Scientist: This site on a cyanovirin-N domain-containing protein from leotiomyceta mixes oily side chains with acidic ones. How does a nanobody cover the first kind while leaving the second with water or polar partners?

The target is MQPPNMSFRQSASNIRVDDGHILRASIKNDDGDWVDSEIDLNTFIGNNNGRFEWGGENYSHSAEDISFRMEGENEETPVLRARLRDVDGNPHDADINLDERVGNDNGNFVFGEH

The starting nanobody, numbered sequentially along its chain, is QVQLVESGGGVVQPGRSLRLSCAASGFSGRVLLMGWYRQAPGKQRELVASILERSDSYYYADSVKGRFTISRDNSKNTMYLQMNSLKPEDTAVYYCAKYYLSVGGRNERVWGQGTQVTVSS

Predicted structure:
């Protein structure tokens, strides 16, 4: 019996965020081939007064200490972390679970709902 | 070719209302998110309100909650922003945008040309 779905984390390897905003990985397509894929997180993640915001833009332009790692008990959660400046310029610790809106469509990263 | 055209901007006094429209044409992929953004002079463009297409989920920036309402009319392929209780701080060029997955499998965002809203006392 096959699992009903594969998230991008289950079908991806070497997952990282380069230059503070480029999500990269080797992703398995529907043919079972590994392809290198990337998506610019600045095109759909923003900074809303010190908090990450889906549908915004350019969070990295007002961020410090941007990091990415696989977190959780089994290292299954792709978490982006940063110190995001609020409207007054004060930094706030922020995080966002990329698995909420980033998926895999035949070896391509996609933004949206699964 | 994908196009978005905004209309409905203008000059109004504080406390008044405006309704912006965003007419879309030429889309050939799947729209994932549609929204209104604004850019005041000397500031970065900010998200004002958005709709996630599939879940019909709505977002509003804190600065506009309770005053602005995003809506859509799919039969006219048009999105709206009802702006009530306008304040001078709402003065900006307002842009609509759609984020979509093209038939070629790429994530793309398209912007309108913008419409000026000026709230002056």
């Amino acid at each position: 019996m096959q699992p009903p779905n594969m998230s991008f984390r289950q079908s991806a390897s070497n997952i990282r965020v380069d230059d503070g905003h480029i999500l990269r990985a080797s992703i398995k397509n529907d043919d079972g081939d590994w392809v290198d894929s990337e998506i610019d997180l600045n095109t759909f993640i923003g900074n809303n007064n010190g908090r990450f915001e889906w549908g915004g833009e350019n969070y990295s332009h007002s961020a410090e200490d941007i990091s990415f790692r696989m977190e959780g008990e089994n290292e299954e959660t792709p978490v982006l972390r940063a110190r995001l400046r609020d409207v007054d310029g004060n930094p706030h610790d922020a995080d966002i679970n990329l698995d909420e809106r980033v998926g895999n469509d035949n070896g391509n990263f996609v933004f949206g709902e699964h | 070719q994908v196009q978005l055209v905004e209309s409905g901007g203008g000059v109004v006094q504080p406390g008044r209302s405006l309704r912006l429209s965003c007419a879309a044409s030429g889309f050939s992929g799947r729209v994932l998110l549609m929204g209104w953004y604004r850019q005041a002079p000397g500031k970065q463009r900010e998200l004002v309100a958005s709709i996630l297409e599939r879940s019909d989920s709505y977002y509003y920036a804190d600065s506009v909650k309770g005053r602005f309402t995003i809506s859509r009319d799919n039969s006219k392929n048009t999105m709206y922003l009802q702006m009530n209780s306008l304040k001078p701080e709402d003065t900006a060029v307002y842009y609509c945008a759609k984020y979509y997955l093209s038939v070629g499998g790429r994530n793309e965002r398209v912007w309108g040309q913008g419409t000026q809203v000026t709230v002056s006392s």

Colleague: Initially, binder L33, Y99 and L101 cover a patch formed by target F44, V110 and F111. Binder S55, Y59 and R45 pair with target E113, E53 and E57, respectively. All structures and binding outcomes here are computed, not measured.

Scientist: In the first round, does M34→S give the binder better affinity than it starts with?

Colleague: Yes, predicted affinity is better, making this the incumbent, the design that later changes build on. Neither side chain at this CDR1 position holds a target contact, so contacts don't explain the gain.

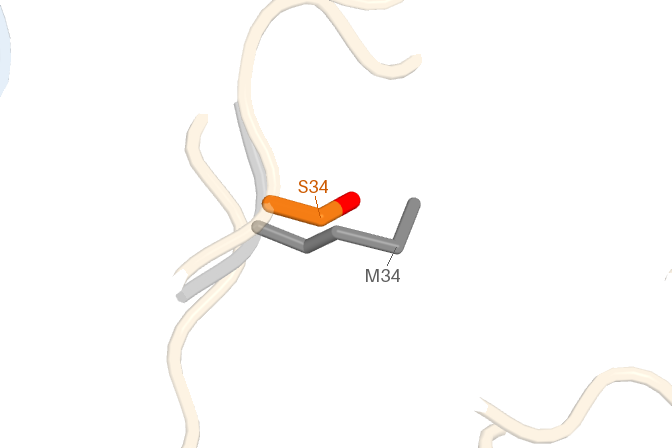
M34→S, with no target residue near enough to draw; close-ups show old side chains gray, new ones orange and target residues blue. These views use one predicted model apiece and draw its polar contacts as dashes; the text goes by what most predictions agree on, which may be fewer bonds.

Scientist: Where does S55→K with N107→V stand against the incumbent?

Colleague: Far behind in predicted binding, with no reliable docking. In the incumbent, binder S55 in CDR2 hydrogen-bonds to target E113, and N107 in CDR3 to the backbone of target F109. Valine's side chain cannot make that bond, but either change could be responsible.

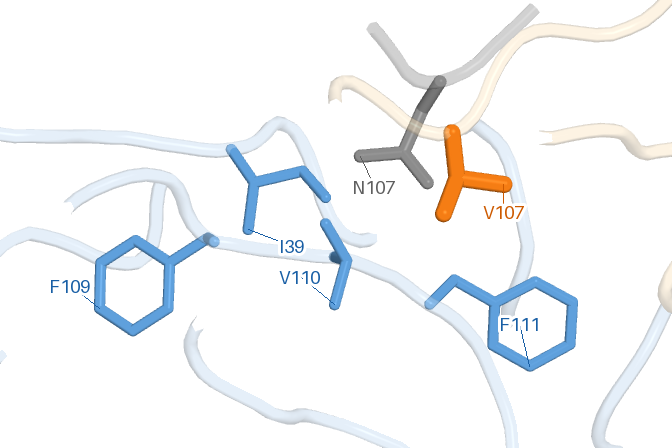
N107→V laid onto the earlier pose, beside target I39, F109 and F111.

Scientist: Do D56→G, Y99→L and L101→S together gain affinity?

Colleague: No, predicted affinity falls sharply, and the complex is uncertain. Binder D56 has no lasting contact, while in CDR3, Y99 rests against target F44 and F111, and L101 against target V110. Reduced hydrophobic cover is a plausible cause.

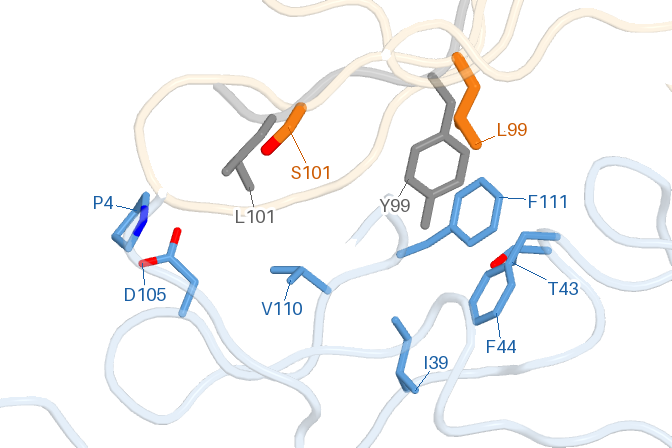
Y99→L and L101→S near target F44, V110 and F111.

Scientist: Is R54→G with Y99→A expected to keep, gain or lose binding?

Colleague: It is expected to lose heavily, and no convincing pose emerges. Glycine removes the CDR2 side chain lying against target N5, and alanine probably falls short of target F44 and F111. Their effects aren't separated.

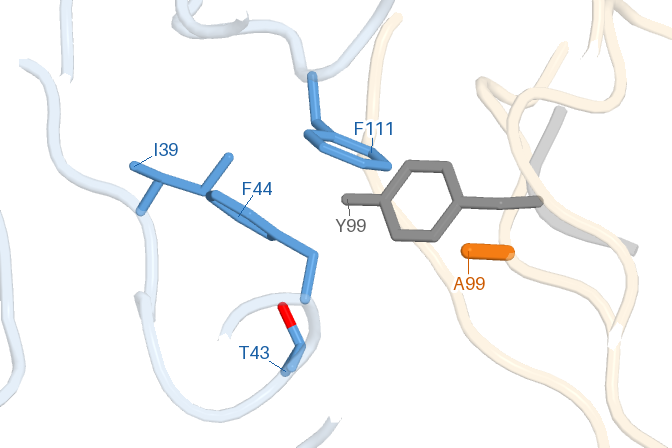
Y99→A near target F44 and F111.

Scientist: What happens to binding with E53→A, S55→M and N107→R?

Colleague: Predicted binding decreases greatly, leaving the placement unresolved. Binder E53 has no steady partner, but the other changes put long side chains where short ones bond to target E113 and F109, which may disrupt the fit.

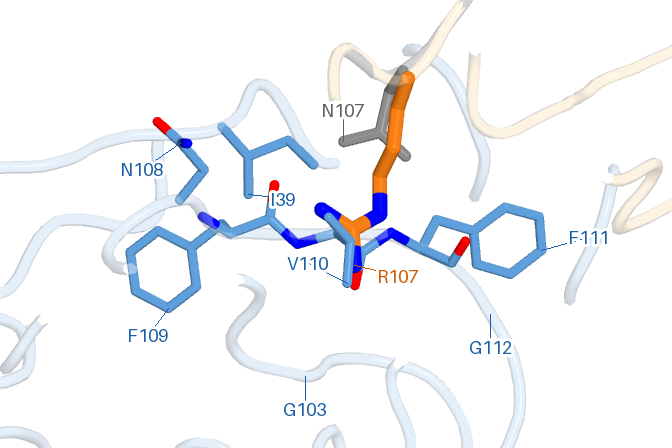
N107→R laid onto the earlier pose, near target I39, F109 and F111.

Scientist: Predict how R30→M with Y99→V affects complex formation.

Colleague: It is predicted to be strongly disfavoured, without a dependable pose. Binder R30 has no regular contact here, so suspicion leans toward valine, perhaps too short to cover target F44 and F111.

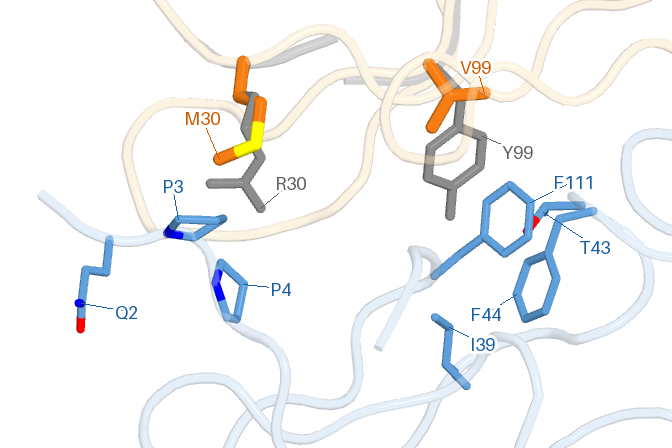
Y99→V and R30→M laid onto the earlier pose, with target P3, F44 and F111.

Scientist: Does L101→I with G105→H give better affinity than the incumbent has?

Colleague: No, predicted affinity is about equal, so the incumbent stays. Isoleucine preserves the packing against target V110, and histidine only grazes target D105 and N108, where glycine has no contact. Binder L32 picks up target G112, while binder L52 loses target R101.

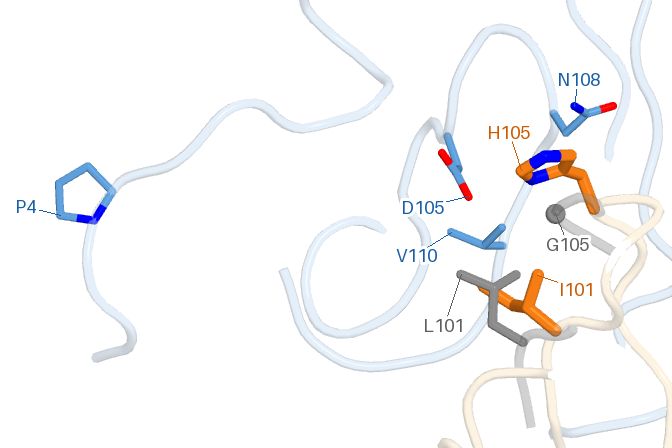
L101→I and G105→H near target D105, N108 and V110.

Scientist: Where does the variant with E53→L, S55→R and Y59→W stand?

Colleague: Far behind in predicted binding, and it cannot be placed reliably. Two binder hydroxyls disappear: that of S55, bonded to target E113, and that of Y59, bonded to target E53. Offering the glutamate a positive charge doesn't rescue this combination.

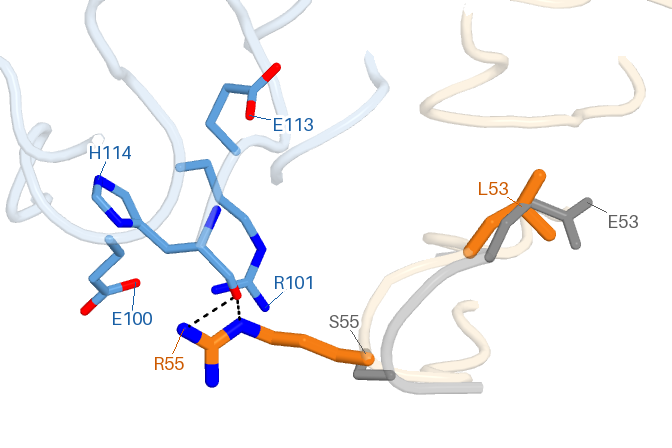
S55→R and E53→L near target R101, E113 and H114.

Scientist: Is Y99→T alone a gain-of-affinity change?

Colleague: No, it greatly reduces predicted affinity, and no clear pose remains. Threonine is small and partly polar, probably a poor cover for the rings of target F44 and F111.

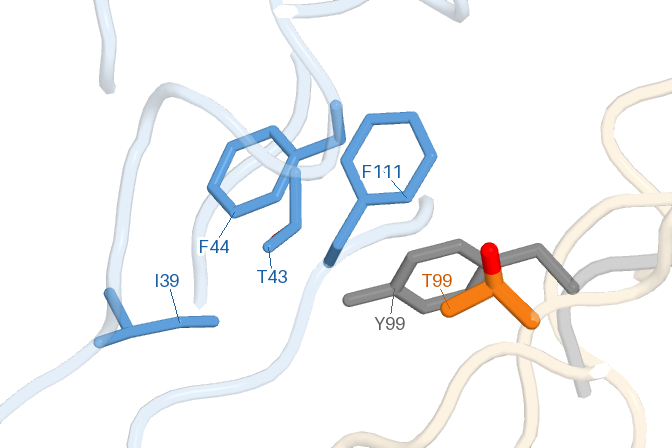
Y99→T near target T43, F44 and F111.

Scientist: Should N107→I keep, gain or lose binding?

Colleague: A large loss is predicted, with uncertain docking. Binder N107 both touches target I39 and bonds to the backbone of target F109. Isoleucine offers packing but no amide, suggesting that asparagine's polarity or shape matters.

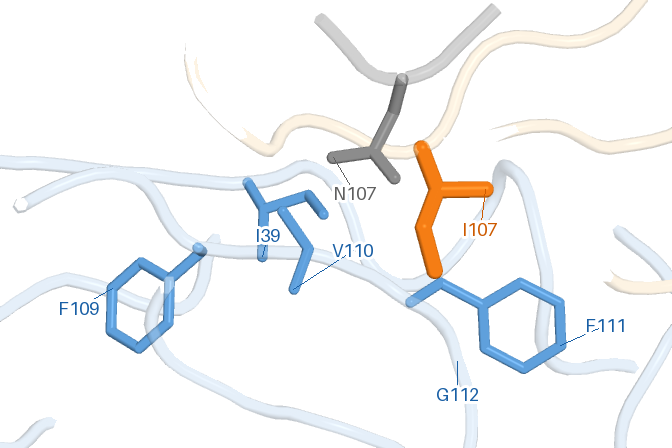
N107→I laid onto the earlier pose, beside target I39 and F109.

Scientist: What happens to binding with S28→T, E53→S and Y99→L?

Colleague: Predicted binding increases greatly, and all three enter the incumbent. Binder positions 28 and 53 lack steady contacts before and after, while leucine retains the packing against target F44 and F111. Binder L32 now meets target V110, L52 meets target F111, and R109 bonds to the backbone of target G55. No single change can take credit, but position 99 evidently needn't be aromatic.

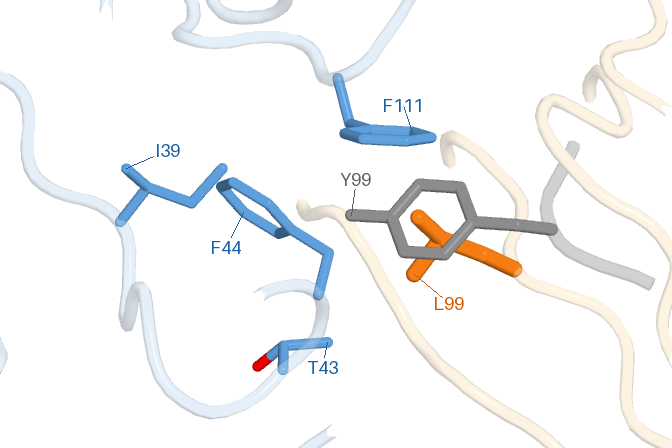
Y99→L near target I39, F44 and F111.

Scientist: Predict the effect of R54→Q with G105→F on complex formation.

Colleague: It is predicted to be strongly disfavoured, with no settled geometry. In the incumbent, binder R54 bonds to the backbone of target P3, and G105 just brushes target N108 and F109. Glutamine may lack reach, or phenylalanine may crowd the loop.

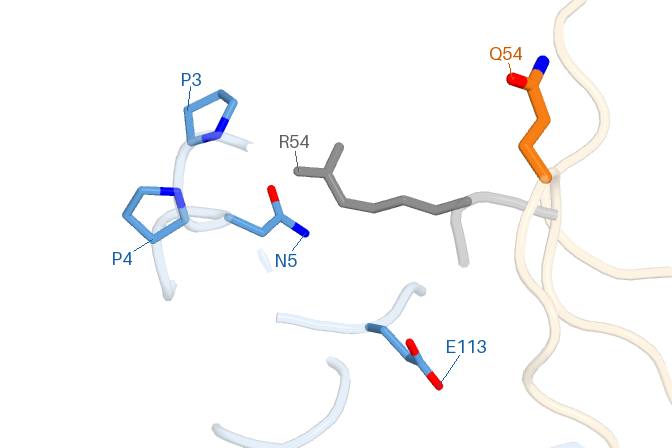
R54→Q laid onto the earlier pose, near target P3, N5 and E113.

Scientist: Do R30→F, L32→I and R54→Y give better affinity?

Colleague: No, predicted affinity is far poorer and the pose doubtful. All three binder positions have partners: R30 forms a salt bridge with target D105, L32 touches target V110, and R54 bonds to target P3. Neutral rings cannot supply arginine's charge, though the blame can't be apportioned.

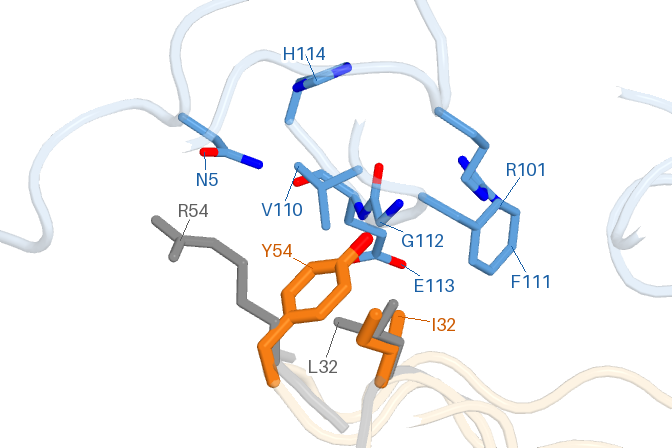
R54→Y and L32→I laid onto the earlier pose, near target V110, F111 and E113.

Scientist: Where do S55→L, Y59→F and G105→R leave the binder?

Colleague: Far behind the incumbent in predicted binding, with no trustworthy complex. The hydroxyls serving target E113 and E53 are gone again, which may leave those acids poorly satisfied. Arginine's bulk near target N108 could also contribute.

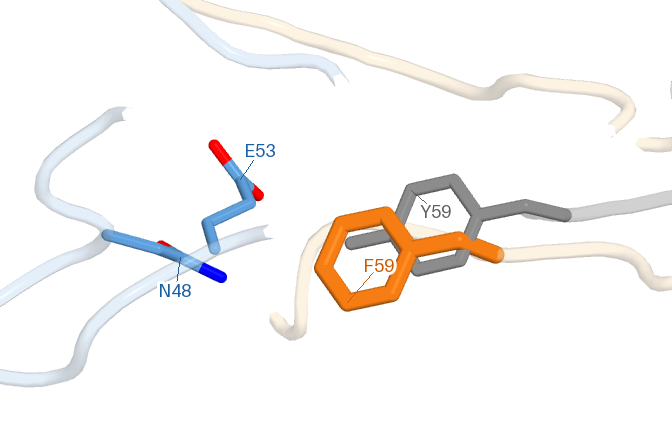
Y59→F near target N48 and E53.

Scientist: Is D56→G with Y58→A a gain-of-affinity pair?

Colleague: Yes, predicted affinity improves, and both are carried forward. Neither CDR2 position holds the target before or after, but the backbones of binder R54 and S55 gain hydrogen bonds to target E113, and R54 also packs against it. Smaller neighbours may let the loop settle closer. With D56→G and Y99→L both now accommodated, L101→S becomes the likeliest culprit in round three, although the background differs.

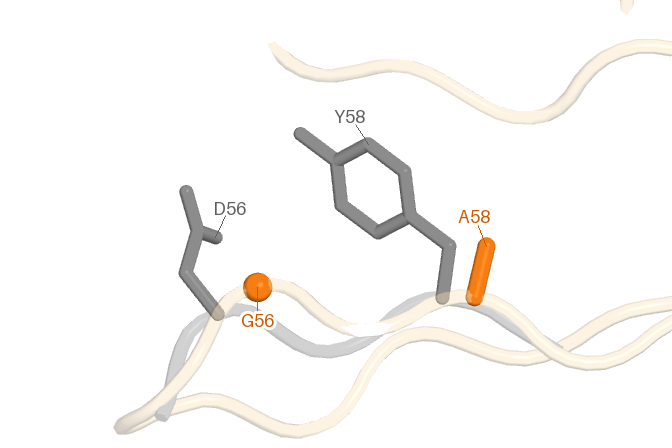
D56→G and Y58→A, with no target residue near enough to draw.

Scientist: Is L32→F with G105→R expected to keep, gain or lose binding?

Colleague: It is expected to lose binding. Phenylalanine keeps leucine's contacts with target V110 and F111, arginine adds a salt bridge to target D105, and binder R109 gains a bond to the backbone of target G56. However, binder L101 loses touch with target D105. An added salt bridge may not repay the cost of shedding water and disturbing packing.

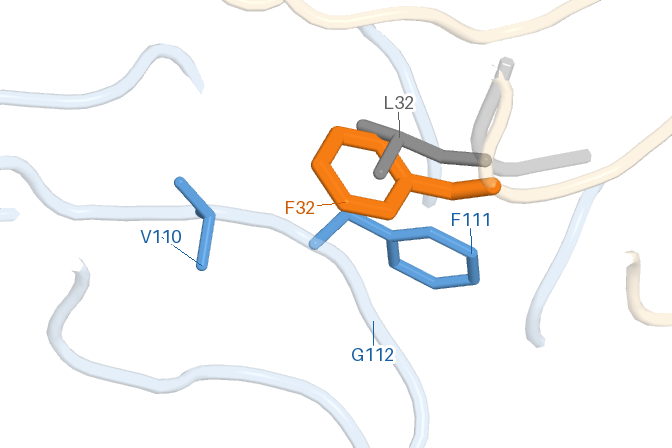
L32→F near target V110, F111 and G112.

Scientist: What happens to binding with R30→Y, R54→L and N107→V?

Colleague: Predicted binding decreases steeply, and no credible pose is found. The original side chains make polar links to target D105, E113, and the backbone of F109 and F111, respectively. Their more hydrophobic replacements probably cannot sustain that network.

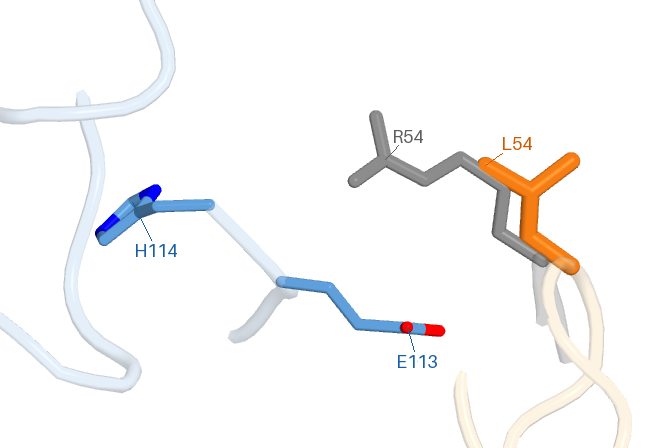
R54→L laid onto the earlier pose, beside target E113 and H114.

Scientist: Predict what S55→G does to complex formation.

Colleague: It is predicted to be strongly disfavoured. Glycine loses both of serine's hydrogen bonds to target E113. Binder R54 also loses its bonds there, and binder L32 leaves target F111, suggesting that one small side chain steadies a wider region.

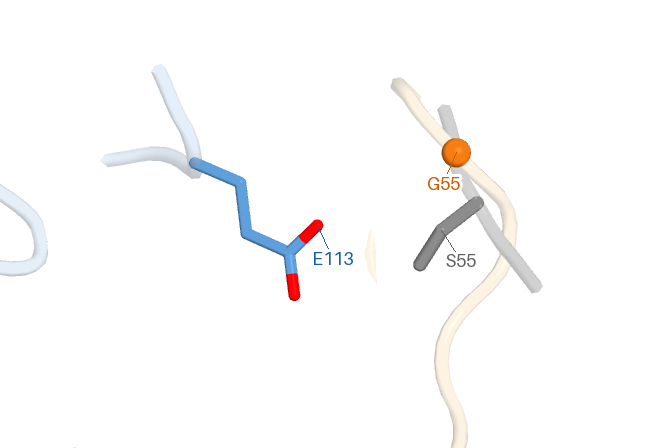
S55→G beside target E113.

Scientist: Does S55→N give better affinity than the incumbent has?

Colleague: No, predicted affinity is far poorer. Asparagine still hydrogen-bonds to target E113, but the backbone bonds from binder positions 54 and 55 vanish, as does the contact of binder L101 with target V110. Polarity alone seems insufficient without serine's compact geometry.

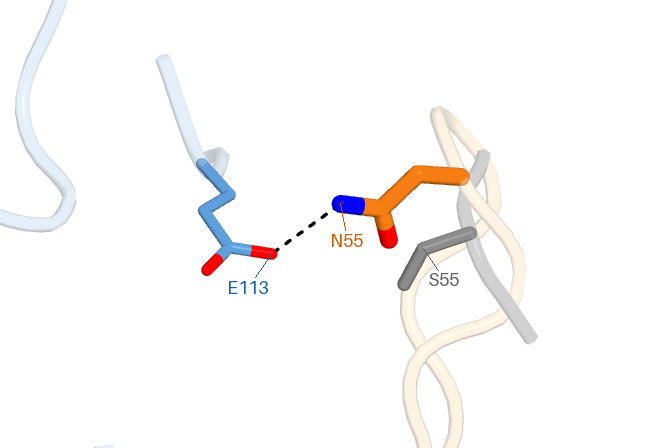
S55→N beside target E113.

Scientist: Which design ranks highest overall?

Colleague: The incumbent from round fifteen, carrying S28→T, M34→S, E53→S, D56→G, Y58→A and Y99→L. Its predicted binding is far better than the start's, and its interface is confidently modelled.

Its sequence is QVQLVESGGGVVQPGRSLRLSCAASGFTGRVLLSGWYRQAPGKQRELVASILSRSGSAYYADSVKGRFTISRDNSKNTMYLQMNSLKPEDTAVYYCAKLYLSVGGRNERVWGQGTQVTVSS

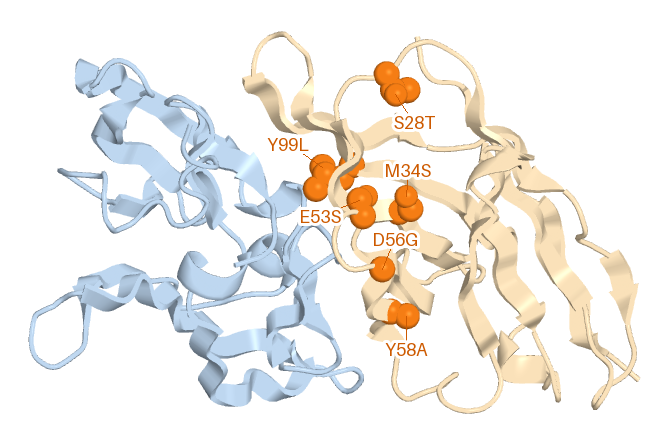
The whole final complex, with the target pale blue, the binder pale orange and side chains that differ from the start as orange spheres.

Scientist: What does this target want from a binder?

Colleague: The predictions favour a hydrophobic centre ringed by well-placed polar groups. Binder leucines 32, 33, 52, 99 and 101 cover target F44, V110 and F111. Around them, single changes support keeping binder S55 for target E113 and binder N107 for the target backbone at F109 and F111. Binder R30, R54 and Y59 serve target D105, E113 and E53, though their support comes only from combined changes. The binder framework adds untested contacts, including the salt bridge from R45 to target E57.

The predictions also favour small residues at binder positions 34, 56 and 58, which make no steady contact themselves. They argue against short side chains at binder 99, against replacing S55 or N107, and, less certainly, against a small polar residue at 101 or added bulk at 105.